# Designing a minibinder for a CheX-like domain protein

The target is the chemotaxis phosphatase CheX-like domain-containing protein from Acidobacteriaceae.

Target sequence: MSVEQISATLQTAMTEVLESMCFILPGEPVDMAAFAGEPWMEHTLTFHGPEEGRFGIRAPRPVAVRIASDFLGEDPVDLSEQQVGEVMNELANMVCGNVLGHCYHDHAFALTSPTMMNPVTQEQGAQFDWEEGVLVAWVKTY

Starting binder sequence: SINEVFKNMRKIREKLAEEFPDENPFGFPYEVVREGDEWVLVLTLRNVTVYVDEDGEIIRVERH

Predicted structure:
Amino acid sequence: MSVEQISATLQTAMTEVLESMCFILPGEPVDMAAFAGEPWMEHTLTFHGPEEGRFGIRAPRPVAVRIASDFLGEDPVDLSEQQVGEVMNELANMVCGNVLGHCYHDHAFALTSPTMMNPVTQEQGAQFDWEEGVLVAWVKTY
Amino acid sequence: SINEVFKNMRKIREKLAEEFPDENPFGFPYEVVREGDEWVLVLTLRNVTVYVDEDGEIIRVERH
């Protein structure tokens, strides 16, 4: 899998999942100054199949809270940290599964349960932008 | 394709929460496997294993 193909697949997966999960469409990049000083949340998993590797997503915490609010249909003030983390774990599952479905379309594969990564990694990947947020997804094969 | 299932996992999770209220419907381990001529999503929860077809329908449940 070439770097260009991986990046395109990551973009496609994030687009498909964010649209279906949260009705989020790509748009003008958010002004990142809005998230200055905010921690990022990163959720990672391992996968097994034709290739072995790790997958992760990360977003600024306010973005993760908004995604969780939309996904659960709850006001942000009513969300616990656990609920936000659980939605982000599910988002990681959905995006990774979509990526692997595109890359390994005729092969079986398996994903471990996602977990929050502390500290946030510096893995390079694809960035999905919209007016209110940003999501980064990355894949690393062994 | 199994990709449509992943785009609609919210719907599947809602079904799981309704049918298995004691299970955590988030972030569970899963496999994509071939059964006959179909792709099947295998979801391993705490007390049950749930099998989901390409249309997002639960086709089999195994209690642990």

Every structure here, and every rise, fall or lack of change in binding, is a computed estimate rather than a measurement.

## The binder's loop

Problem: Assess whether the binder mutation F26→D damages binding to the target.

Solution: It does; predicted binding suffers, and the starting design remains the incumbent. F26 rests against target F71, L72, E86 and E90, whereas the mutant cannot be placed reliably. Aspartate probably offers the two hydrophobic residues too little surface while bringing negative charge near two glutamates.

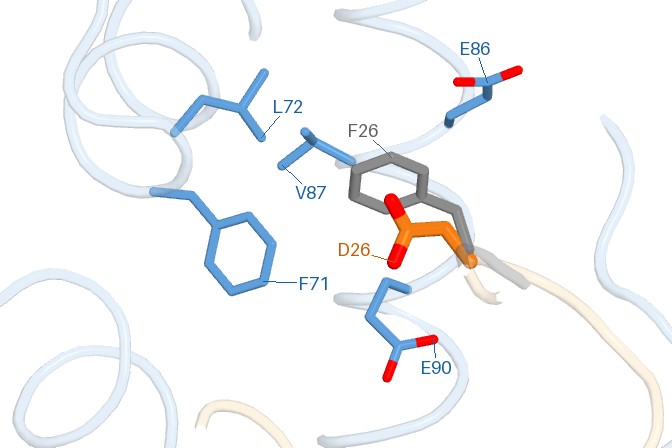
F26→D is shown with target F71, L72, E86, V87 and E90, with the old side chain gray, the new one orange and target residues blue. Throughout, dashed lines are the polar contacts of just the one model drawn; only those that persist from model to model count as bonds in the text.

Problem: Does P29→F hurt the binder's binding?

Solution: Yes, it is predicted to, and the mutation is dropped. P29 only grazes target L111, T112 and S113, yet phenylalanine leaves the binding arrangement uncertain. Proline restricts the backbone, so its role may be to shape the loop as it enters the first strand.

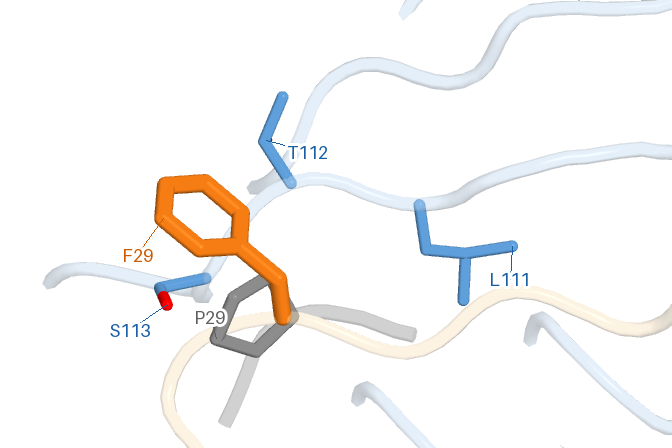
P29→F is laid onto the earlier design's pose beside target L111, T112 and S113.

Problem: Consider F28→V. Does it raise, lower, or preserve binding to the target?

Solution: It raises predicted binding, and this mutant becomes the incumbent. Both residues hydrogen-bond to target N93 through their backbone, so the contacts do not explain the gain. Valine, which branches close to the backbone, may favor a suitable loop shape.

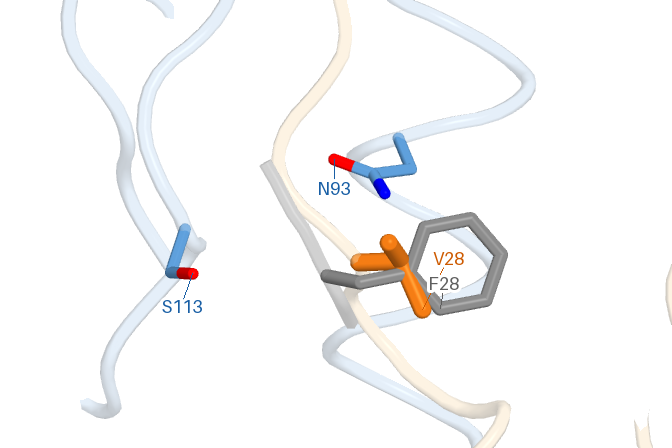
F28→V is shown near target N93 and S113.

## The first helix and first strand

Problem: Assess whether N3→D, early in the binder's first helix, damages binding.

Solution: It doesn't; modelled binding is stable, and the incumbent stays. N3 hydrogen-bonds to the backbone of target H102, while aspartate merely brushes G101 and H102. That bond appears dispensable.

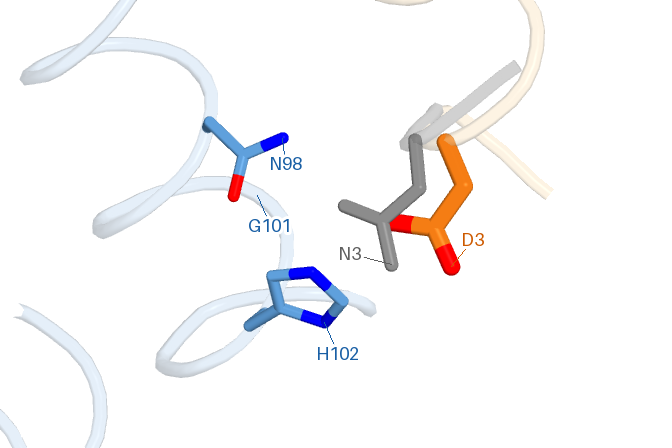
N3→D is shown near target N98, G101 and H102.

Problem: Does E31→L, in the first strand, hurt binding?

Solution: Yes, predicted binding falls sharply, so E31 is kept. The glutamate lies against target A110, but with leucine no dependable complex emerges. Leucine might seem a natural partner for alanine, and this contact alone does not account for the loss.

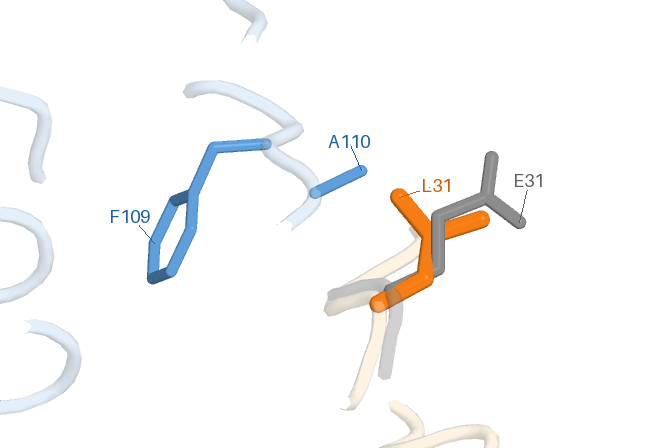
E31→L is laid onto the earlier design's pose beside target F109 and A110.

Problem: Consider F6→I in the first helix. Does it raise, lower, or preserve binding?

Solution: It greatly lowers predicted binding and is discarded. F6 sits against target G97 and F109, while the mutant has no trustworthy placement. Glycine lacks a side chain, leaving a stretch of target helix that a flat ring can cover, and the shorter, branched isoleucine probably fits it poorly.

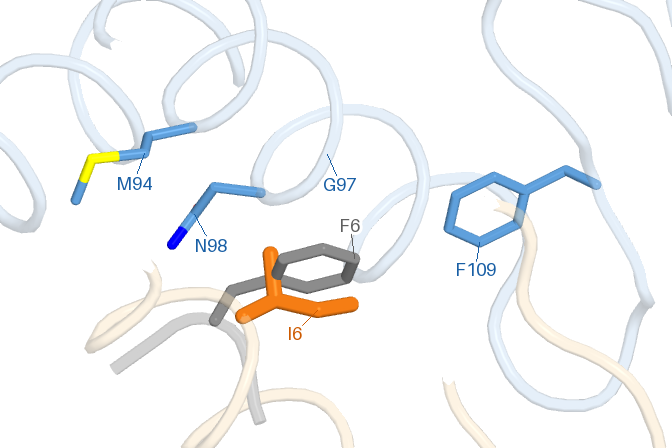
F6→I is laid onto the earlier design's pose beside target M94, G97, N98 and F109.

Problem: Assess whether E31→S damages binding.

Solution: It doesn't; computed binding holds steady, and the incumbent is unchanged. Serine touches target A110 as glutamate does, although binder N24 loses its hydrogen bond to target E86. Neither length nor charge seems necessary at position 31. Given the leucine result, a polar side chain may be what matters.

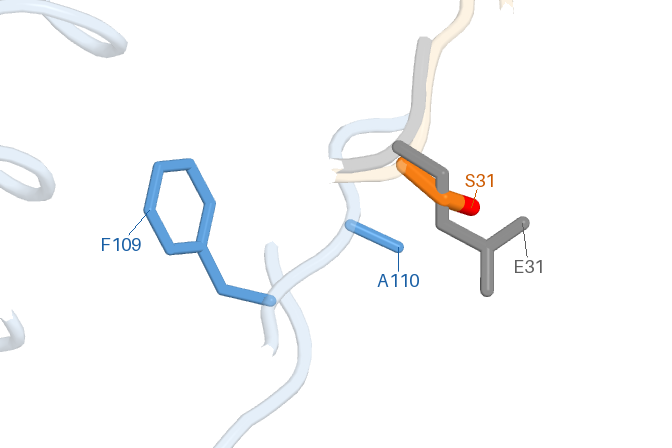
E31→S is shown near target F109 and A110.

## Contacts around target F71 and F109

Problem: Does F26→L, in the binder's loop, hurt binding?

Solution: No, it is predicted to help, and the mutant takes over as incumbent. Leucine keeps the contacts with target F71, E86 and E90 but gives up L72. Elsewhere, binder N3 and Y30 gain hydrogen bonds to target H102 and E90 respectively, while Y30 loses one to the backbone of target N93 and binder P29 leaves target T112. Unlike aspartate, leucine keeps this position hydrophobic, and its smaller size may let its neighbors settle better.

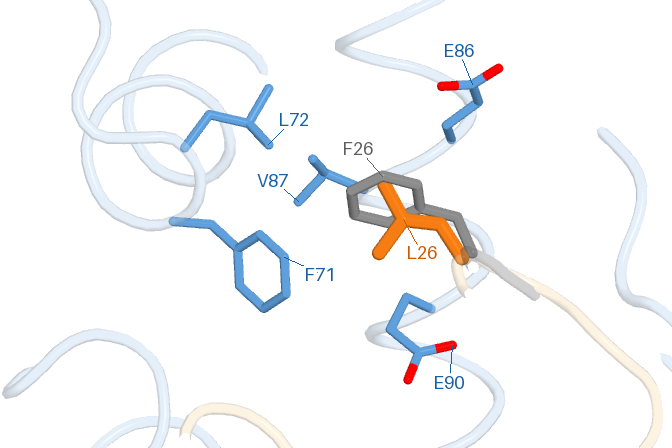
F26→L is shown with target F71, L72, E86, V87 and E90.

Problem: Consider V32→W in the first strand. Does it raise, lower, or preserve binding?

Solution: It raises predicted binding substantially, making this the new incumbent. Valine touches target F109 and pairs with it backbone to backbone. Tryptophan retains both interactions, reaches target G97, L100 and L111, and hydrogen-bonds to the backbone of H107. Among other shifts, binder F6 loses contact with F109 and binder S1 meets target H105. The larger side chain plausibly fills hydrophobic space between the target's helix and strand that valine cannot reach.

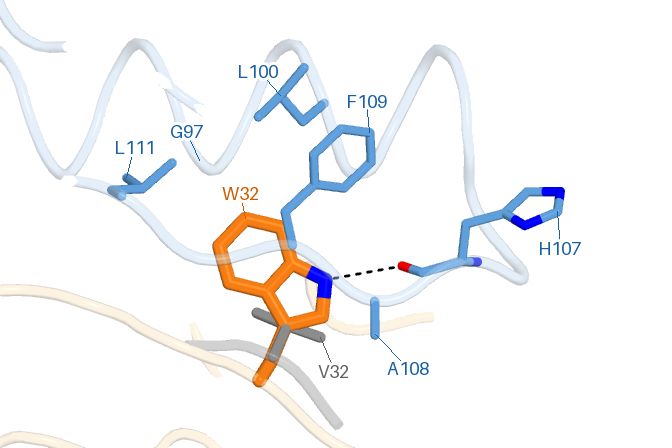
V32→W is shown with target G97, L100, H107, A108, F109 and L111.

Problem: Assess whether W32→M damages binding.

Solution: It doesn't; predicted binding is about the same, and W32 stays. Methionine keeps only the packing and backbone pairing with target F109, so tryptophan's additional contacts are not all essential. Binder I2 now lies against target G101 and F109, which may compensate. The two residues that serve best here are both hydrophobic and longer than valine.

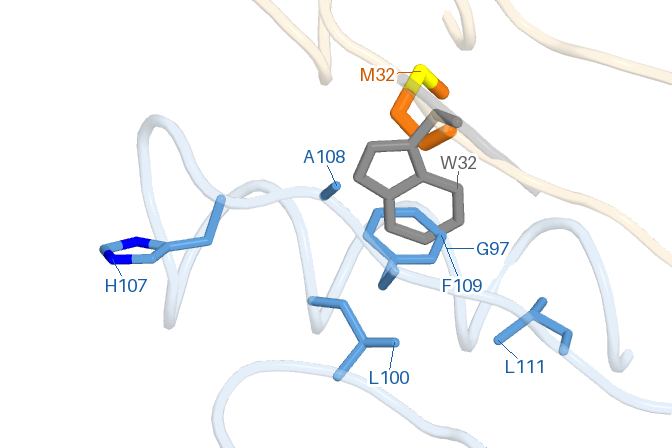
W32→M is shown with target G97, L100, H107, A108, F109 and L111.

Problem: Does I2→Y, at the start of the first helix, hurt binding?

Solution: Yes, modelled binding weakens, and I2 is retained. Isoleucine barely reaches target G97 and G101, whereas tyrosine presses against L100 and G101 and hydrogen-bonds to the backbone of H107. However, binder W32 loses its contacts with G97 and L100. The two bulky rings may be competing for one patch.

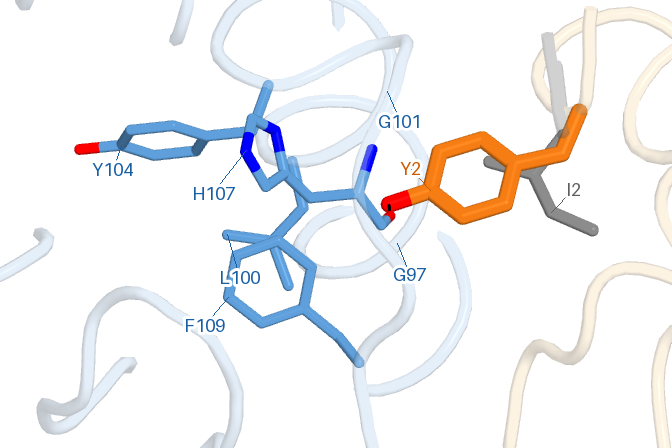
I2→Y is shown with target G97, L100, G101, Y104, H107 and F109.

## The first helix and the loop

Problem: Consider R10→D in the first helix. Does it raise, lower, or preserve binding?

Solution: It lowers predicted binding steeply, so R10 stays. Arginine lies along target M21 and F23 and donates a hydrogen bond to the backbone of M21. With aspartate, the binder's position becomes uncertain. The short, acidic side chain cannot donate that bond and probably cannot reach the same surface.

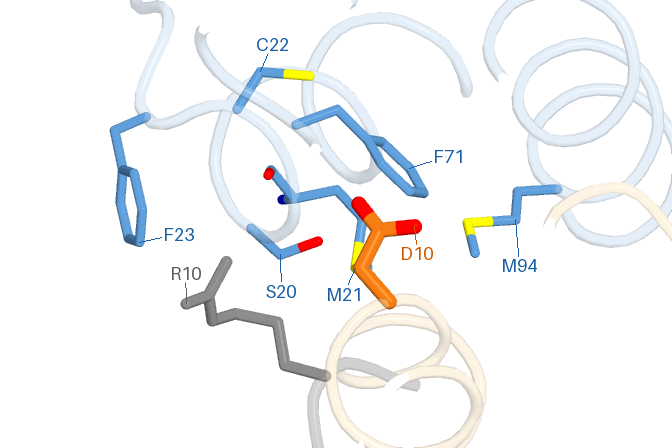
R10→D is laid onto the earlier design's pose beside target S20, M21, C22, F23, F71 and M94.

Problem: Assess whether V28→L, in the loop, damages binding.

Solution: It does; computed binding suffers badly, and valine is kept. The backbone hydrogen bond to target N93 survives, but contacts shift farther away, with binder S1, N3 and F6 losing interactions with target H105, H102 and N98 respectively as others form. The local contacts give no explanation. Valine outperforms both phenylalanine and leucine, which suggests that its compact, early-branching shape suits the loop.

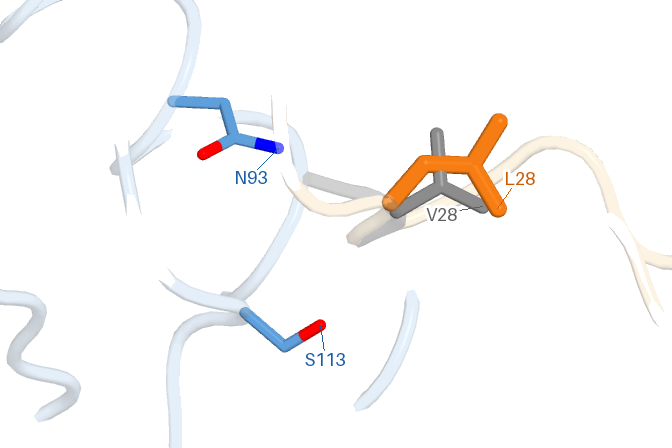
V28→L is shown near target N93 and S113.

Problem: Does F6→E, in the first helix, hurt binding?

Solution: Yes, predicted binding drops heavily, and the incumbent stands. F6 now covers target G97 and N98, and glutamate yields no convincing complex. Burying a charge there is likely costly. Since isoleucine also does poorly, the ring's shape seems to matter as well as its hydrophobicity.

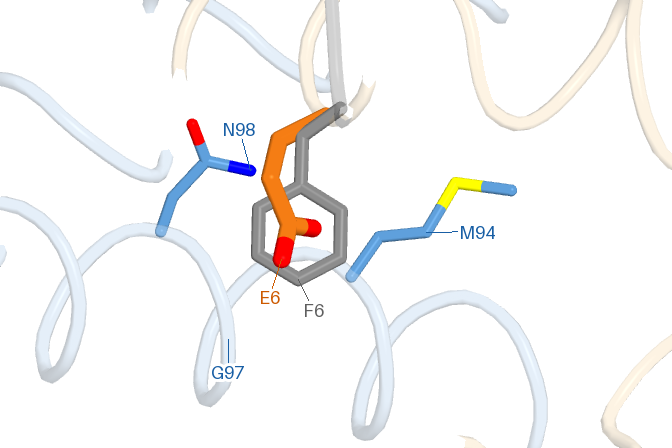
F6→E is laid onto the earlier design's pose beside target M94, G97 and N98.

## The first strand and contacts around target E90

Problem: Consider Y30→A in the first strand. Does it raise, lower, or preserve binding?

Solution: It lowers predicted binding by a wide margin and is not adopted. Tyrosine fits against target E90, N93 and L111, hydrogen-bonds to E90, and pairs with the backbone of L111. Alanine keeps only the backbone pairing, which apparently cannot make up for the missing side chain.

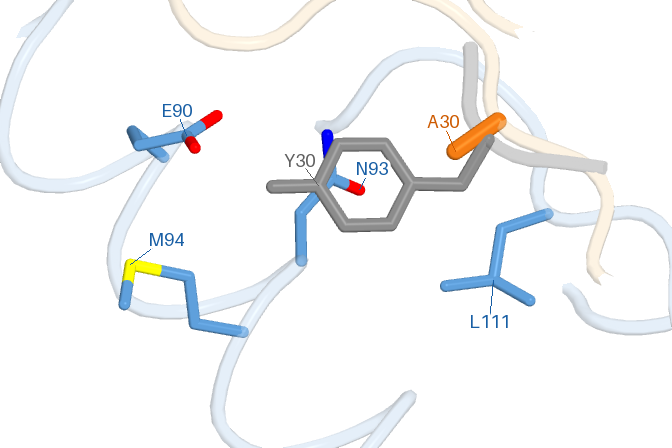
Y30→A is shown with target E90, N93, M94 and L111.

Problem: Assess whether R34→N, farther along that strand, damages binding.

Solution: It doesn't; modelled binding barely moves, and the incumbent remains. Neither residue makes lasting contact with the target, which probably explains the tolerance. Binder S1 loses contact with target H105 at no evident cost.

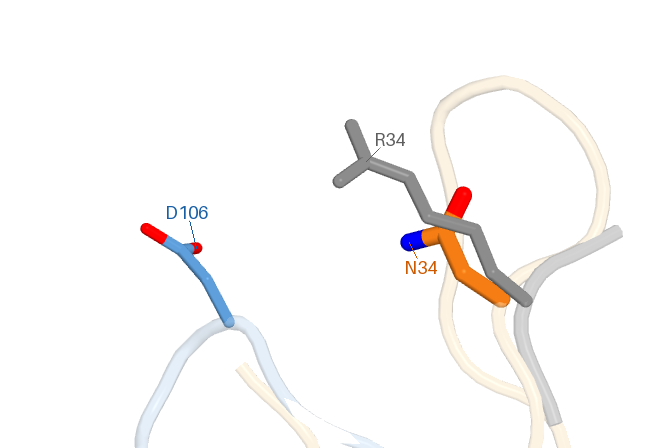
R34→N is shown near target D106.

Problem: Does Y30→E hurt binding?

Solution: Yes, it is predicted to hurt severely, so Y30 stays. Glutamate preserves the backbone pairing with target L111, still touches N93 and L111, and even hydrogen-bonds to N93. But it replaces tyrosine's hydrogen bond to target E90 with a like charge close by. Repulsion probably adds to the loss of the ring, which the alanine mutant suggests is already costly.

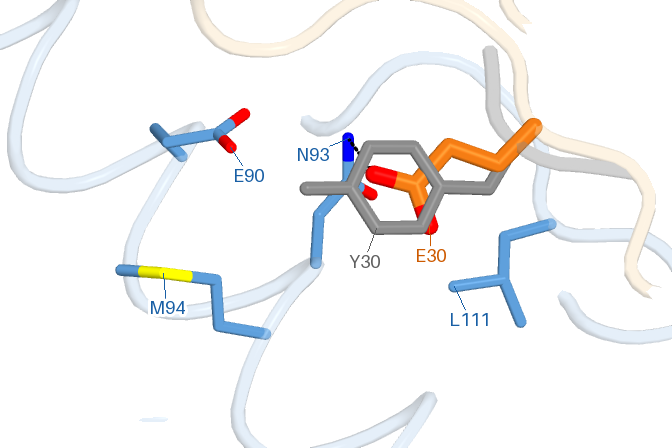
Y30→E is shown with target E90, N93, M94 and L111.

Problem: Consider R13→Y in the first helix. Does it raise, lower, or preserve binding?

Solution: It roughly preserves predicted binding, and R13 is retained. Arginine touches target F71. Tyrosine adds contacts with M21 and E90, including a hydrogen bond to E90, but binder W32 pulls away from target G97 and L100. Gains in one place may be offset by losses in another.

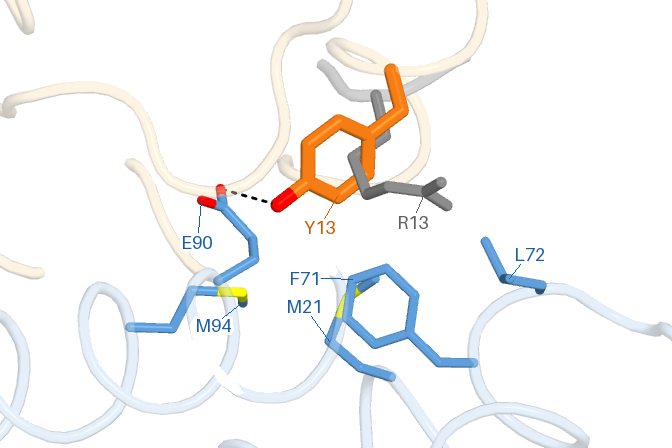
R13→Y is shown with target M21, F71, L72, E90 and M94.

Problem: Assess whether G27→Y, in the loop, damages binding.

Solution: It does; predicted binding is far weaker, and glycine stays. G27 hydrogen-bonds through its backbone to target E90, while the mutant finds no reliable position. Glycine permits close approach and unusual backbone angles, and tyrosine may prevent either.

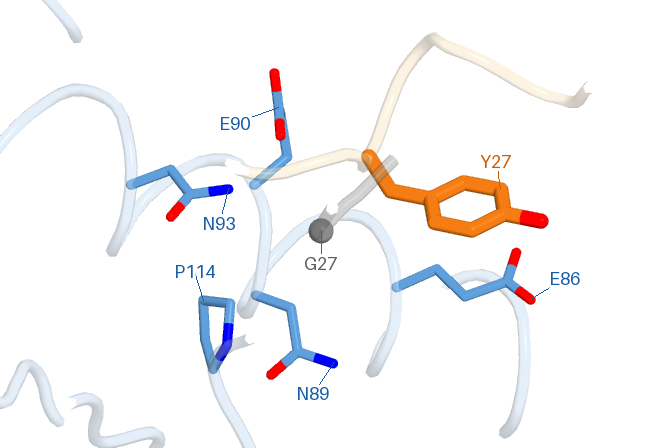
G27→Y is laid onto the earlier design's pose beside target E86, N89, E90, N93 and P114.

## The interface as a whole

The best design carries F28→V, F26→L and V32→W. It has a confidently modelled interface and is predicted to bind far better than the starting design.

Final binder sequence: SINEVFKNMRKIREKLAEEFPDENPLGVPYEWVREGDEWVLVLTLRNVTVYVDEDGEIIRVERH

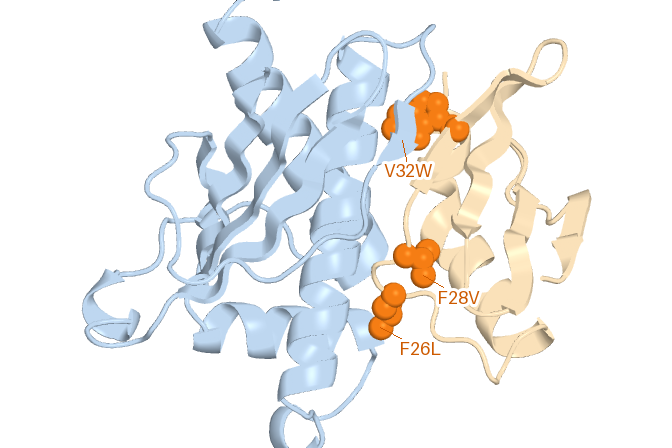
The final complex is shown with the target pale blue, the binder pale orange and the side chains that differ from the start as orange spheres.

The predictions favor a binder whose first strand pairs with the target's backbone at F109 and L111. On that strand, they favor tyrosine at position 30, facing target E90, N93 and L111, a polar residue at 31, and a long hydrophobic residue, tryptophan or methionine, at 32 against target F109. In the binder's loop, they favor leucine at 26 against target F71, glycine at 27, valine at 28 and proline at 29. In its first helix, they favor phenylalanine at 6 over target G97 and arginine at 10 reaching target M21 and F23. Binder positions 3, 13 and 34 tolerate the substitutions tried.

The predictions argue against acidic residues at binder positions 6, 10, 26 and 30, the last two of which lie beside target E90. They also disfavor large rings at 2, 27 and 29, leucine at 28 or 31, isoleucine at 6 and alanine at 30. Extra contacts alone do not ensure better predicted binding, especially when they displace those of another binder residue.